Biochemist: The target is the DUF4160 domain-containing protein from Rhodoplanes serenus: MPTIAYFLGLSVRMFFNGHEPPHVHVRHQGFRARVMIADGAIIDGHLPPTVARILRDWTALRRDALMRNWQAAREEAPLEFIGGLEDD

The starting nanobody, numbered sequentially along its chain, is: QVQLQESGGGLVQPGGSLRLSCAASGLTFKIILMSWYRQAPGKERELVATTTSSGRSTQYADSVKGRFTISRDNAKNTVSLQMNSLKPEDTAVYYCNLIERGRGRIGEYWGQGTQVTVSS

Predicted structure:
Amino acid sequence: MPTIAYFLGLSVRMFFNGHEPPHVHVRHQGFRARVMIADGAIIDGHLPPTVARILRDWTALRRDALMRNWQAAREEAPLEFIGGLEDD
Amino acid sequence: QVQLQESGGGLVQPGGSLRLSCAASGLTFKIILMSWYRQAPGKERELVATTTSSGRSTQYADSVKGRFTISRDNAKNTVSLQMNSLKPEDTAVYYCNLIERGRGRIGEYWGQGTQVTVSS
């Protein structure tokens, strides 16, 4: 499961051949959640409120790139690294 | 203690312009992210625009692209939002949000909000 984004202590990962609906796996400081790409909603797990809001907003900003990765994952093609919300 | 004060809201006709400003005081660490959010009655708070302190990463919600411009003055710890071609759908309370980071911690601060009303 490759990491496709890392920022503000958030690790965002995507499985090849994951089940619908399109989602990512997120980790932050011992918390973990599966998050829908369509609206940034948590499918299961938990994230602290500030982190959950930042991730939802990032998901909306990067939705096209996330969906391209989801399609690539279906085809077992290489995934692209997606920009976060901070300077390098 | 950290305080954020928004200003520049008001009533404007459709197609008009407003410039919001947010001044920060009491910061201890380096600001890394500066954002504007808005919340319309009965809706959830949504991100409008965000920029890093360097300006190298600047992003806008699709609904405001081409109409709104976020800018910053790091010397004064001020972030601004120029809002052009305003629409009734832009009516909301606008909130300034700052993220600072030091020694592995994230500090988050919100302003109290400024009302923007776009109505004929």

Structural biologist: All the structures and binding outcomes we discuss are computed, not measured.

Biochemist: What does S57→N do in the binder's CDR2?

Structural biologist: Predicted affinity increases greatly, and this variant becomes the parent. Serine only grazes the target, whereas asparagine hydrogen-bonds to the backbone of target G84 and E86 and rests against L85 and E86. Its longer amide side chain seems to suit this loop. Binder R56 also gains a salt bridge to target D87.

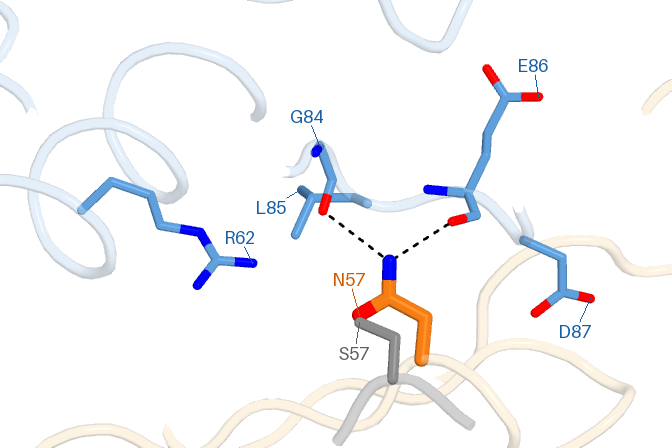
S57→N near target G84, L85 and E86, with the old side chain gray, the new one orange and target residues blue. The close-ups each come from a single predicted structure, whose polar contacts are dashed; some don't hold up in repeat predictions, and the text doesn't count them.

Biochemist: And E108→F, in CDR3?

Structural biologist: It comes out far behind in the prediction. Glutamate hydrogen-bonds to target T50 and forms a salt bridge with R53, both in a helix. Phenylalanine can do neither, a likely reason the variant has no reliable pose.

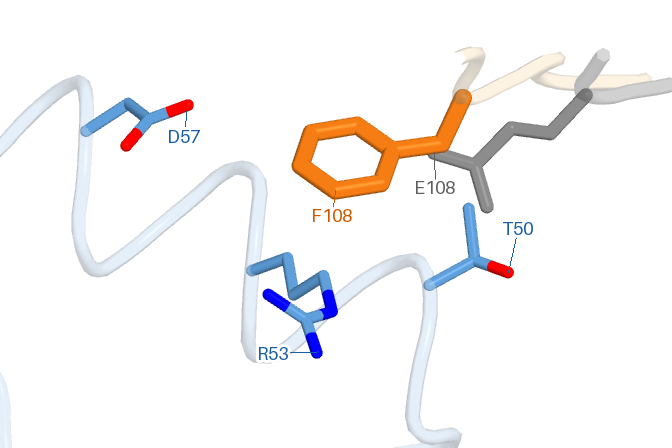
E108→F with target T50, R53 and D57.

Biochemist: How about N57→T?

Structural biologist: The calculation strongly disfavors it, and the binder's placement becomes uncertain. Threonine is short and branched, so it probably cannot reproduce the amide's bonds to the target backbone.

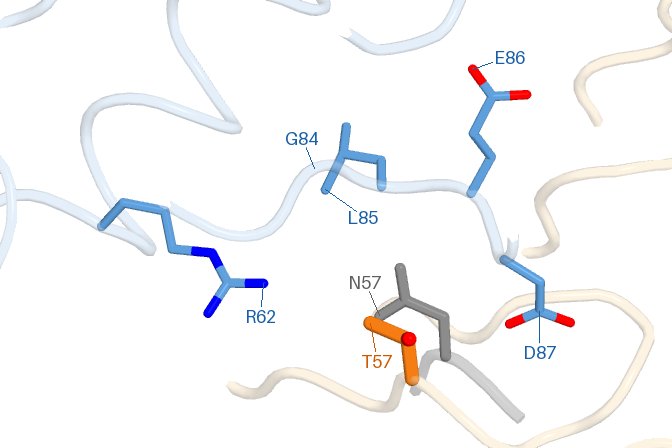
N57→T beside target G84 through D87.

Biochemist: What about T50→N + N57→D, both in the binder's CDR2?

Structural biologist: The predicted effect is strongly negative, with no dependable pose. Binder T50 only skims target L85. Aspartate keeps asparagine's shape but lacks its hydrogen-bond donor and brings negative charge near target E86 and D87. That is a plausible cause, though the edits are not separated.

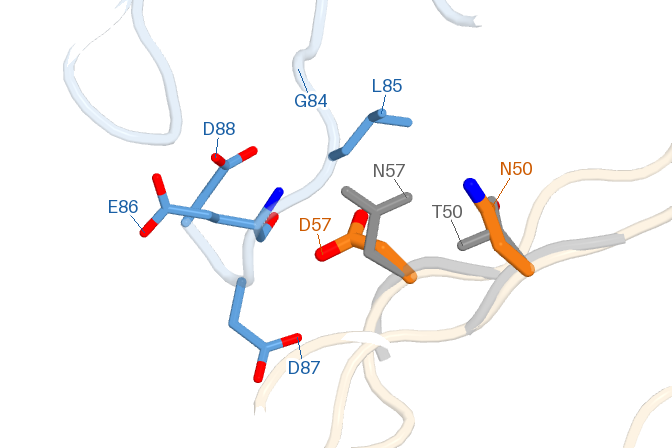
T50→N + N57→D laid onto the parent's pose, with target G84 through D88.

Biochemist: And G104→H + E108→N in CDR3?

Structural biologist: Predicted affinity decreases sharply. Glycine brushes target Q29, while histidine finds no lasting contact. N108 still bonds to target T50 but loses the R53 salt bridge, which may contribute. CDR2's contacts shift too: binder R56 loses its salt bridge, and binder N57 trades target E86's backbone for R62.

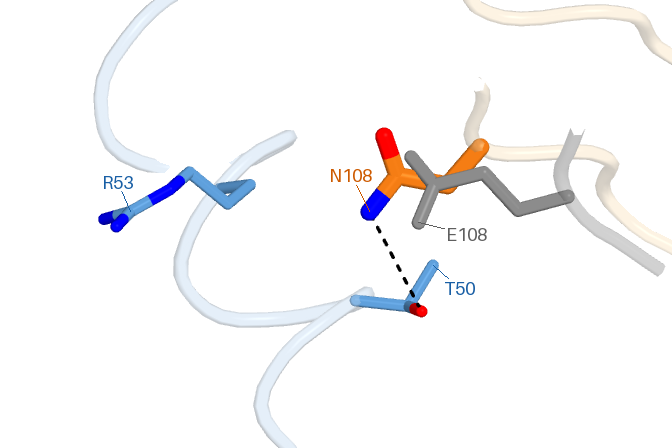
E108→N with target T50 and R53.

Biochemist: What happens with I32→V + I106→L, in CDR1 and CDR3?

Structural biologist: The pair is predicted to be beneficial and is carried forward. Valine touches target L8 more lightly than isoleucine did, while L106 extends a faint contact with L8 to V51 and I54. Leucine may fit that hydrophobic patch better, but such light contacts explain little, and neither edit can take the credit alone.

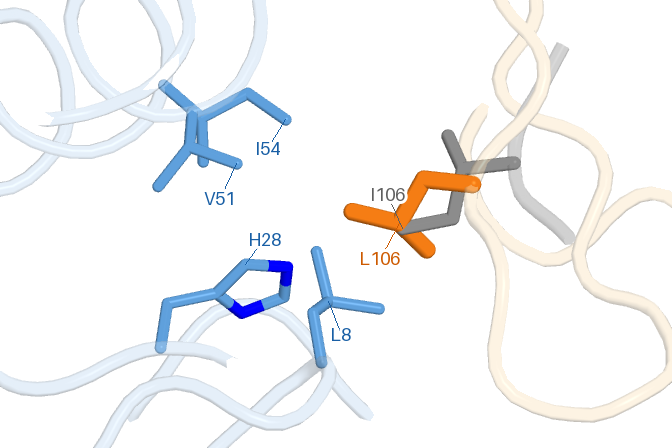
I106→L with target L8, H28, V51 and I54.

Biochemist: How does N57→S + R101→N fare?

Structural biologist: It falls far behind the new parent in the prediction, with no trustworthy pose. The edits remove both the amide that binds the target backbone and the CDR3 arginine that lies against target L8 and pairs with E86. Either loss could matter.

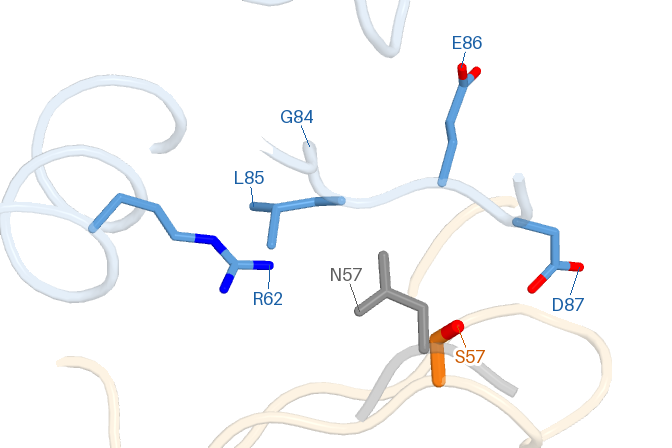
N57→S laid onto the parent's pose, near target G84 through D87.

Biochemist: And R101→Y + G104→T?

Structural biologist: This pair is heavily disfavored by the calculation. Tyrosine sits against target L8 and G9 and bonds to G9's backbone, but gives up the E86 salt bridge. Threonine loses glycine's backbone hydrogen bond to target Q29, perhaps because the loop needs glycine's flexibility. Binder framework residues Y37 and L47 also lose packing against target D57 and L61.

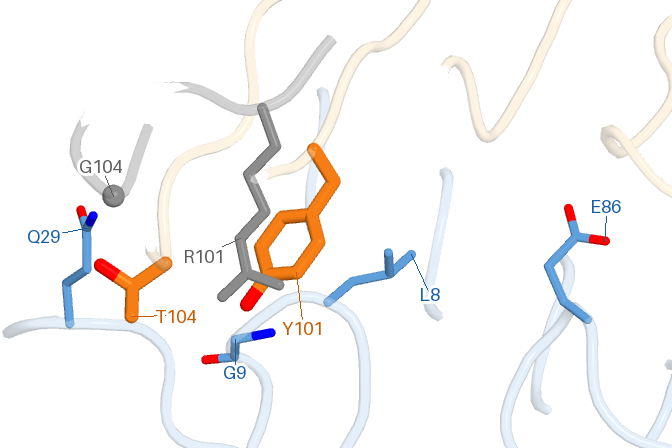
R101→Y + G104→T with target L8, G9, Q29 and E86.

Biochemist: What about L33→V in CDR1 + R101→I?

Structural biologist: The predicted effect is large and negative. Valine still meets target L85, and isoleucine still meets L8, but the E86 salt bridge disappears. Hydrophobic contact may not replace arginine's charge, although the smaller valine could also contribute.

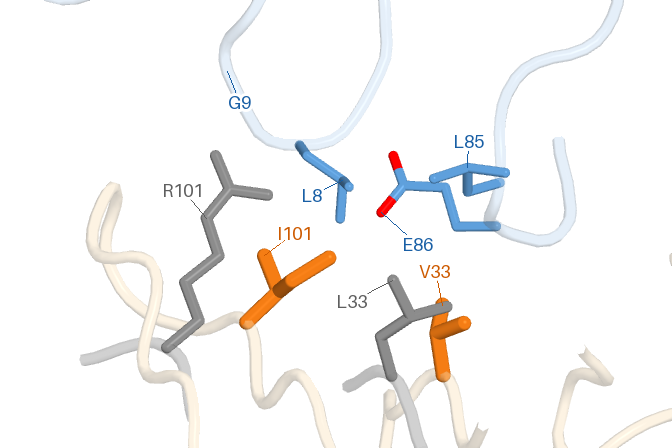
L33→V + R101→I with target L8, G9, L85 and E86.

Biochemist: What does E108→D do?

Structural biologist: It comes out ahead in the prediction and becomes the parent. Aspartate keeps the hydrogen bond and packing with target T50 and the salt bridge with R53, while binder N97 gains a hydrogen bond to R53. The shorter acid may hold that arginine where N97 can reach it.

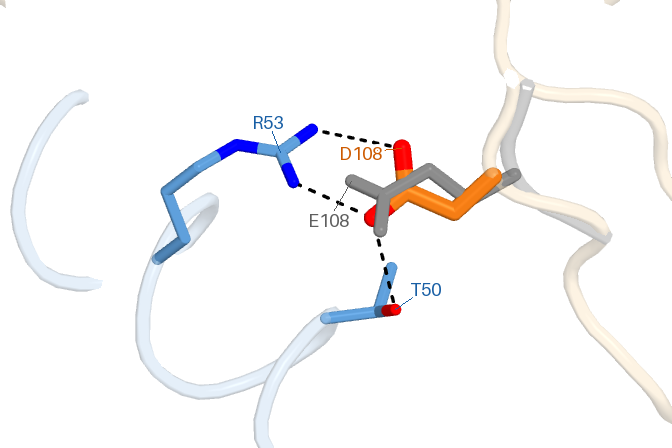
E108→D with target T50 and R53.

Biochemist: And N57→S + L106→V?

Structural biologist: Predicted affinity decreases. Serine keeps no stable target contact, and valine withdraws from target L8, V51 and I54, merely grazing T50. Both side chains may be too short. New hydrogen bonds from binder S53 and S54 to target D87 apparently do not compensate.

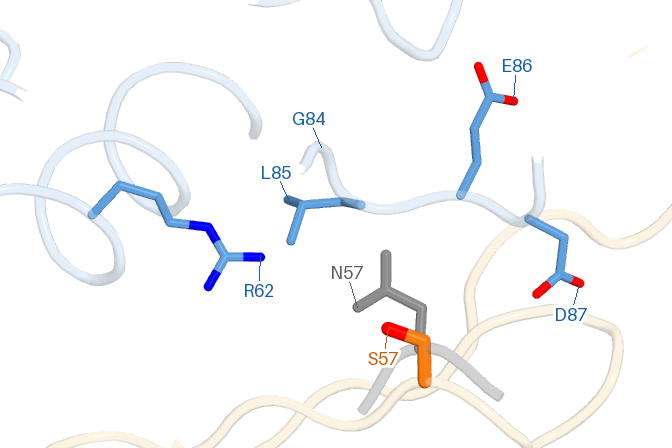
N57→S with target R62 and G84 through D87.

Biochemist: How about T52→Y in CDR2 + I99→S in CDR3?

Structural biologist: The pair is predicted to be highly deleterious, and no convincing pose emerges. In the parent, T52 nestles against target E86 and D87 and hydrogen-bonds to D87, while I99 covers target I54. Tyrosine may crowd the loop, and serine may leave I54 exposed.

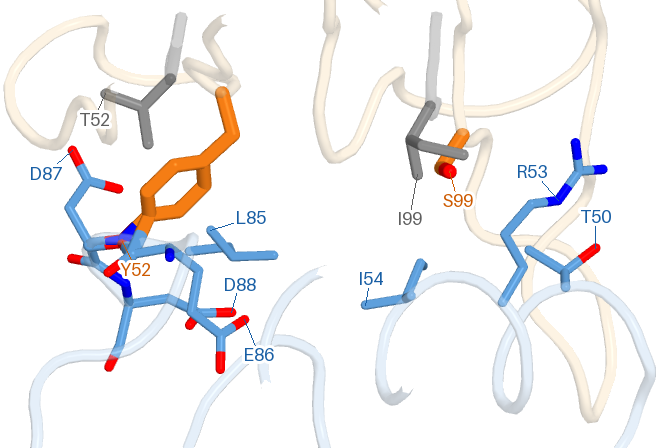
T52→Y + I99→S with target I54, E86, D87 and nearby residues.

Biochemist: What happens with L106→F?

Structural biologist: It is predicted to be neutral, so leucine stays. The ring turns light touches on target L8, V51 and I54 into firmer packing and also reaches H28 and T50. However, binder R101 loses its salt bridge to target E86, so the gain and loss may cancel.

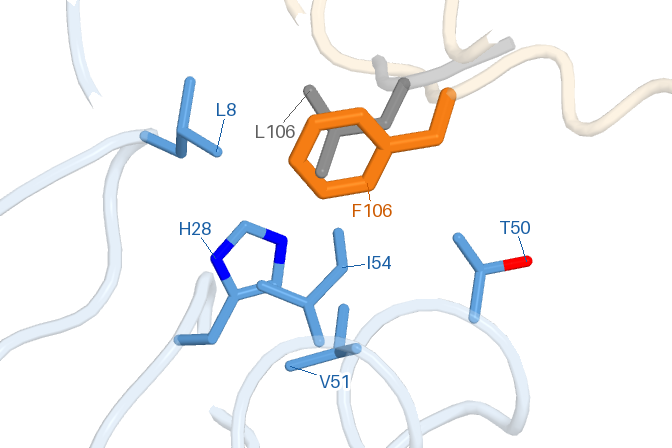
L106→F with target L8, H28, T50, V51 and I54.

Biochemist: And N57→Y?

Structural biologist: The calculation disfavors it. Tyrosine leans on target E86 but loses the backbone hydrogen bonds, suggesting that bulk is no substitute for the amide. Binder Q59 also loses its bond to target R62, although binder S54 gains a backbone bond to D87.

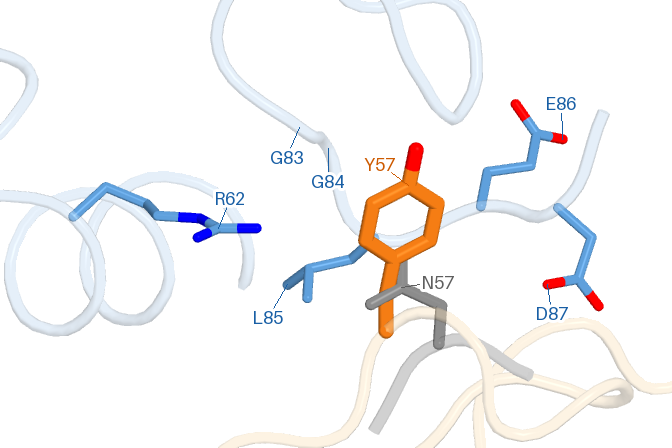
N57→Y with target R62 and G83 through D87.

Biochemist: What about S54→N in CDR2 + D108→F?

Structural biologist: Predicted affinity drops steeply, and the pose is unresolved. The edits replace the serine that bonds to target D87 and the acid that holds T50 and R53. Phenylalanine at 108 was already strongly disfavored alone, so this says little about N54.

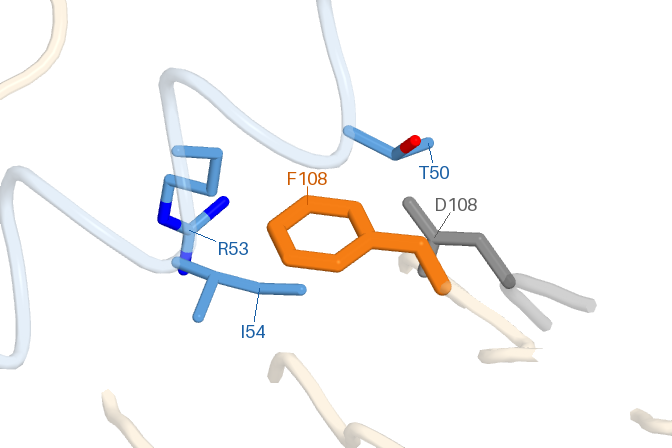
D108→F with target T50, R53 and I54.

Biochemist: And Q59→T in CDR2?

Structural biologist: The predicted effect is negative. Threonine preserves the packing against target L61 but loses glutamine's hydrogen bond to R62, probably for lack of reach. Binder S54 gains a backbone bond to target D87, yet the parent stays ahead.

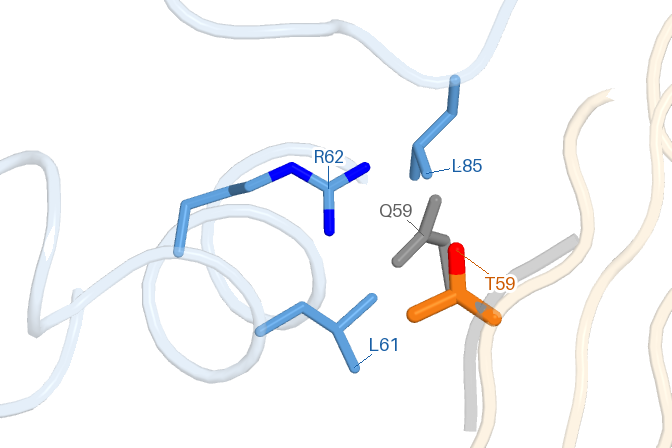
Q59→T with target L61, R62 and L85.

Biochemist: Which design is best overall?

Structural biologist: The one carrying I32→V + S57→N + I106→L + E108→D, which has a confidently modelled interface and is far ahead of the start in the prediction: QVQLQESGGGLVQPGGSLRLSCAASGLTFKIVLMSWYRQAPGKERELVATTTSSGRNTQYADSVKGRFTISRDNAKNTVSLQMNSLKPEDTAVYYCNLIERGRGRLGDYWGQGTQVTVSS

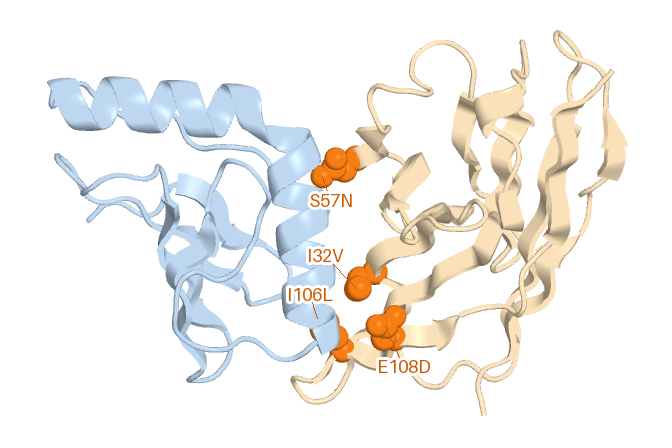
The final complex, with the target pale blue, the binder pale orange and side chains that differ from the start as orange spheres.

Biochemist: So what does this target want from a binder?

Structural biologist: The predictions most clearly favor asparagine at binder 57, bonding to the backbone of target G84 and E86, and an acid at binder 108, preferably aspartate, facing target T50 and R53. Glutamine at binder 59 is preferred to threonine for reaching target R62.

Paired edits give less certain support for keeping the binder's small hydroxyl residues T52 and S54 by target D87, R101 by E86, G104 by Q29, and hydrophobic L33 and I99 by L85 and I54. Binder V32 and L106 are favored together near target L8. The unedited framework residues Y37, L47 and W110 cover target R53, D57 and L61.

The calculations argue against replacing the amide at 57, removing the charge at 108, or shortening 59. Extra hydrophobic bulk brings no predicted gain here when a polar contact is lost in exchange.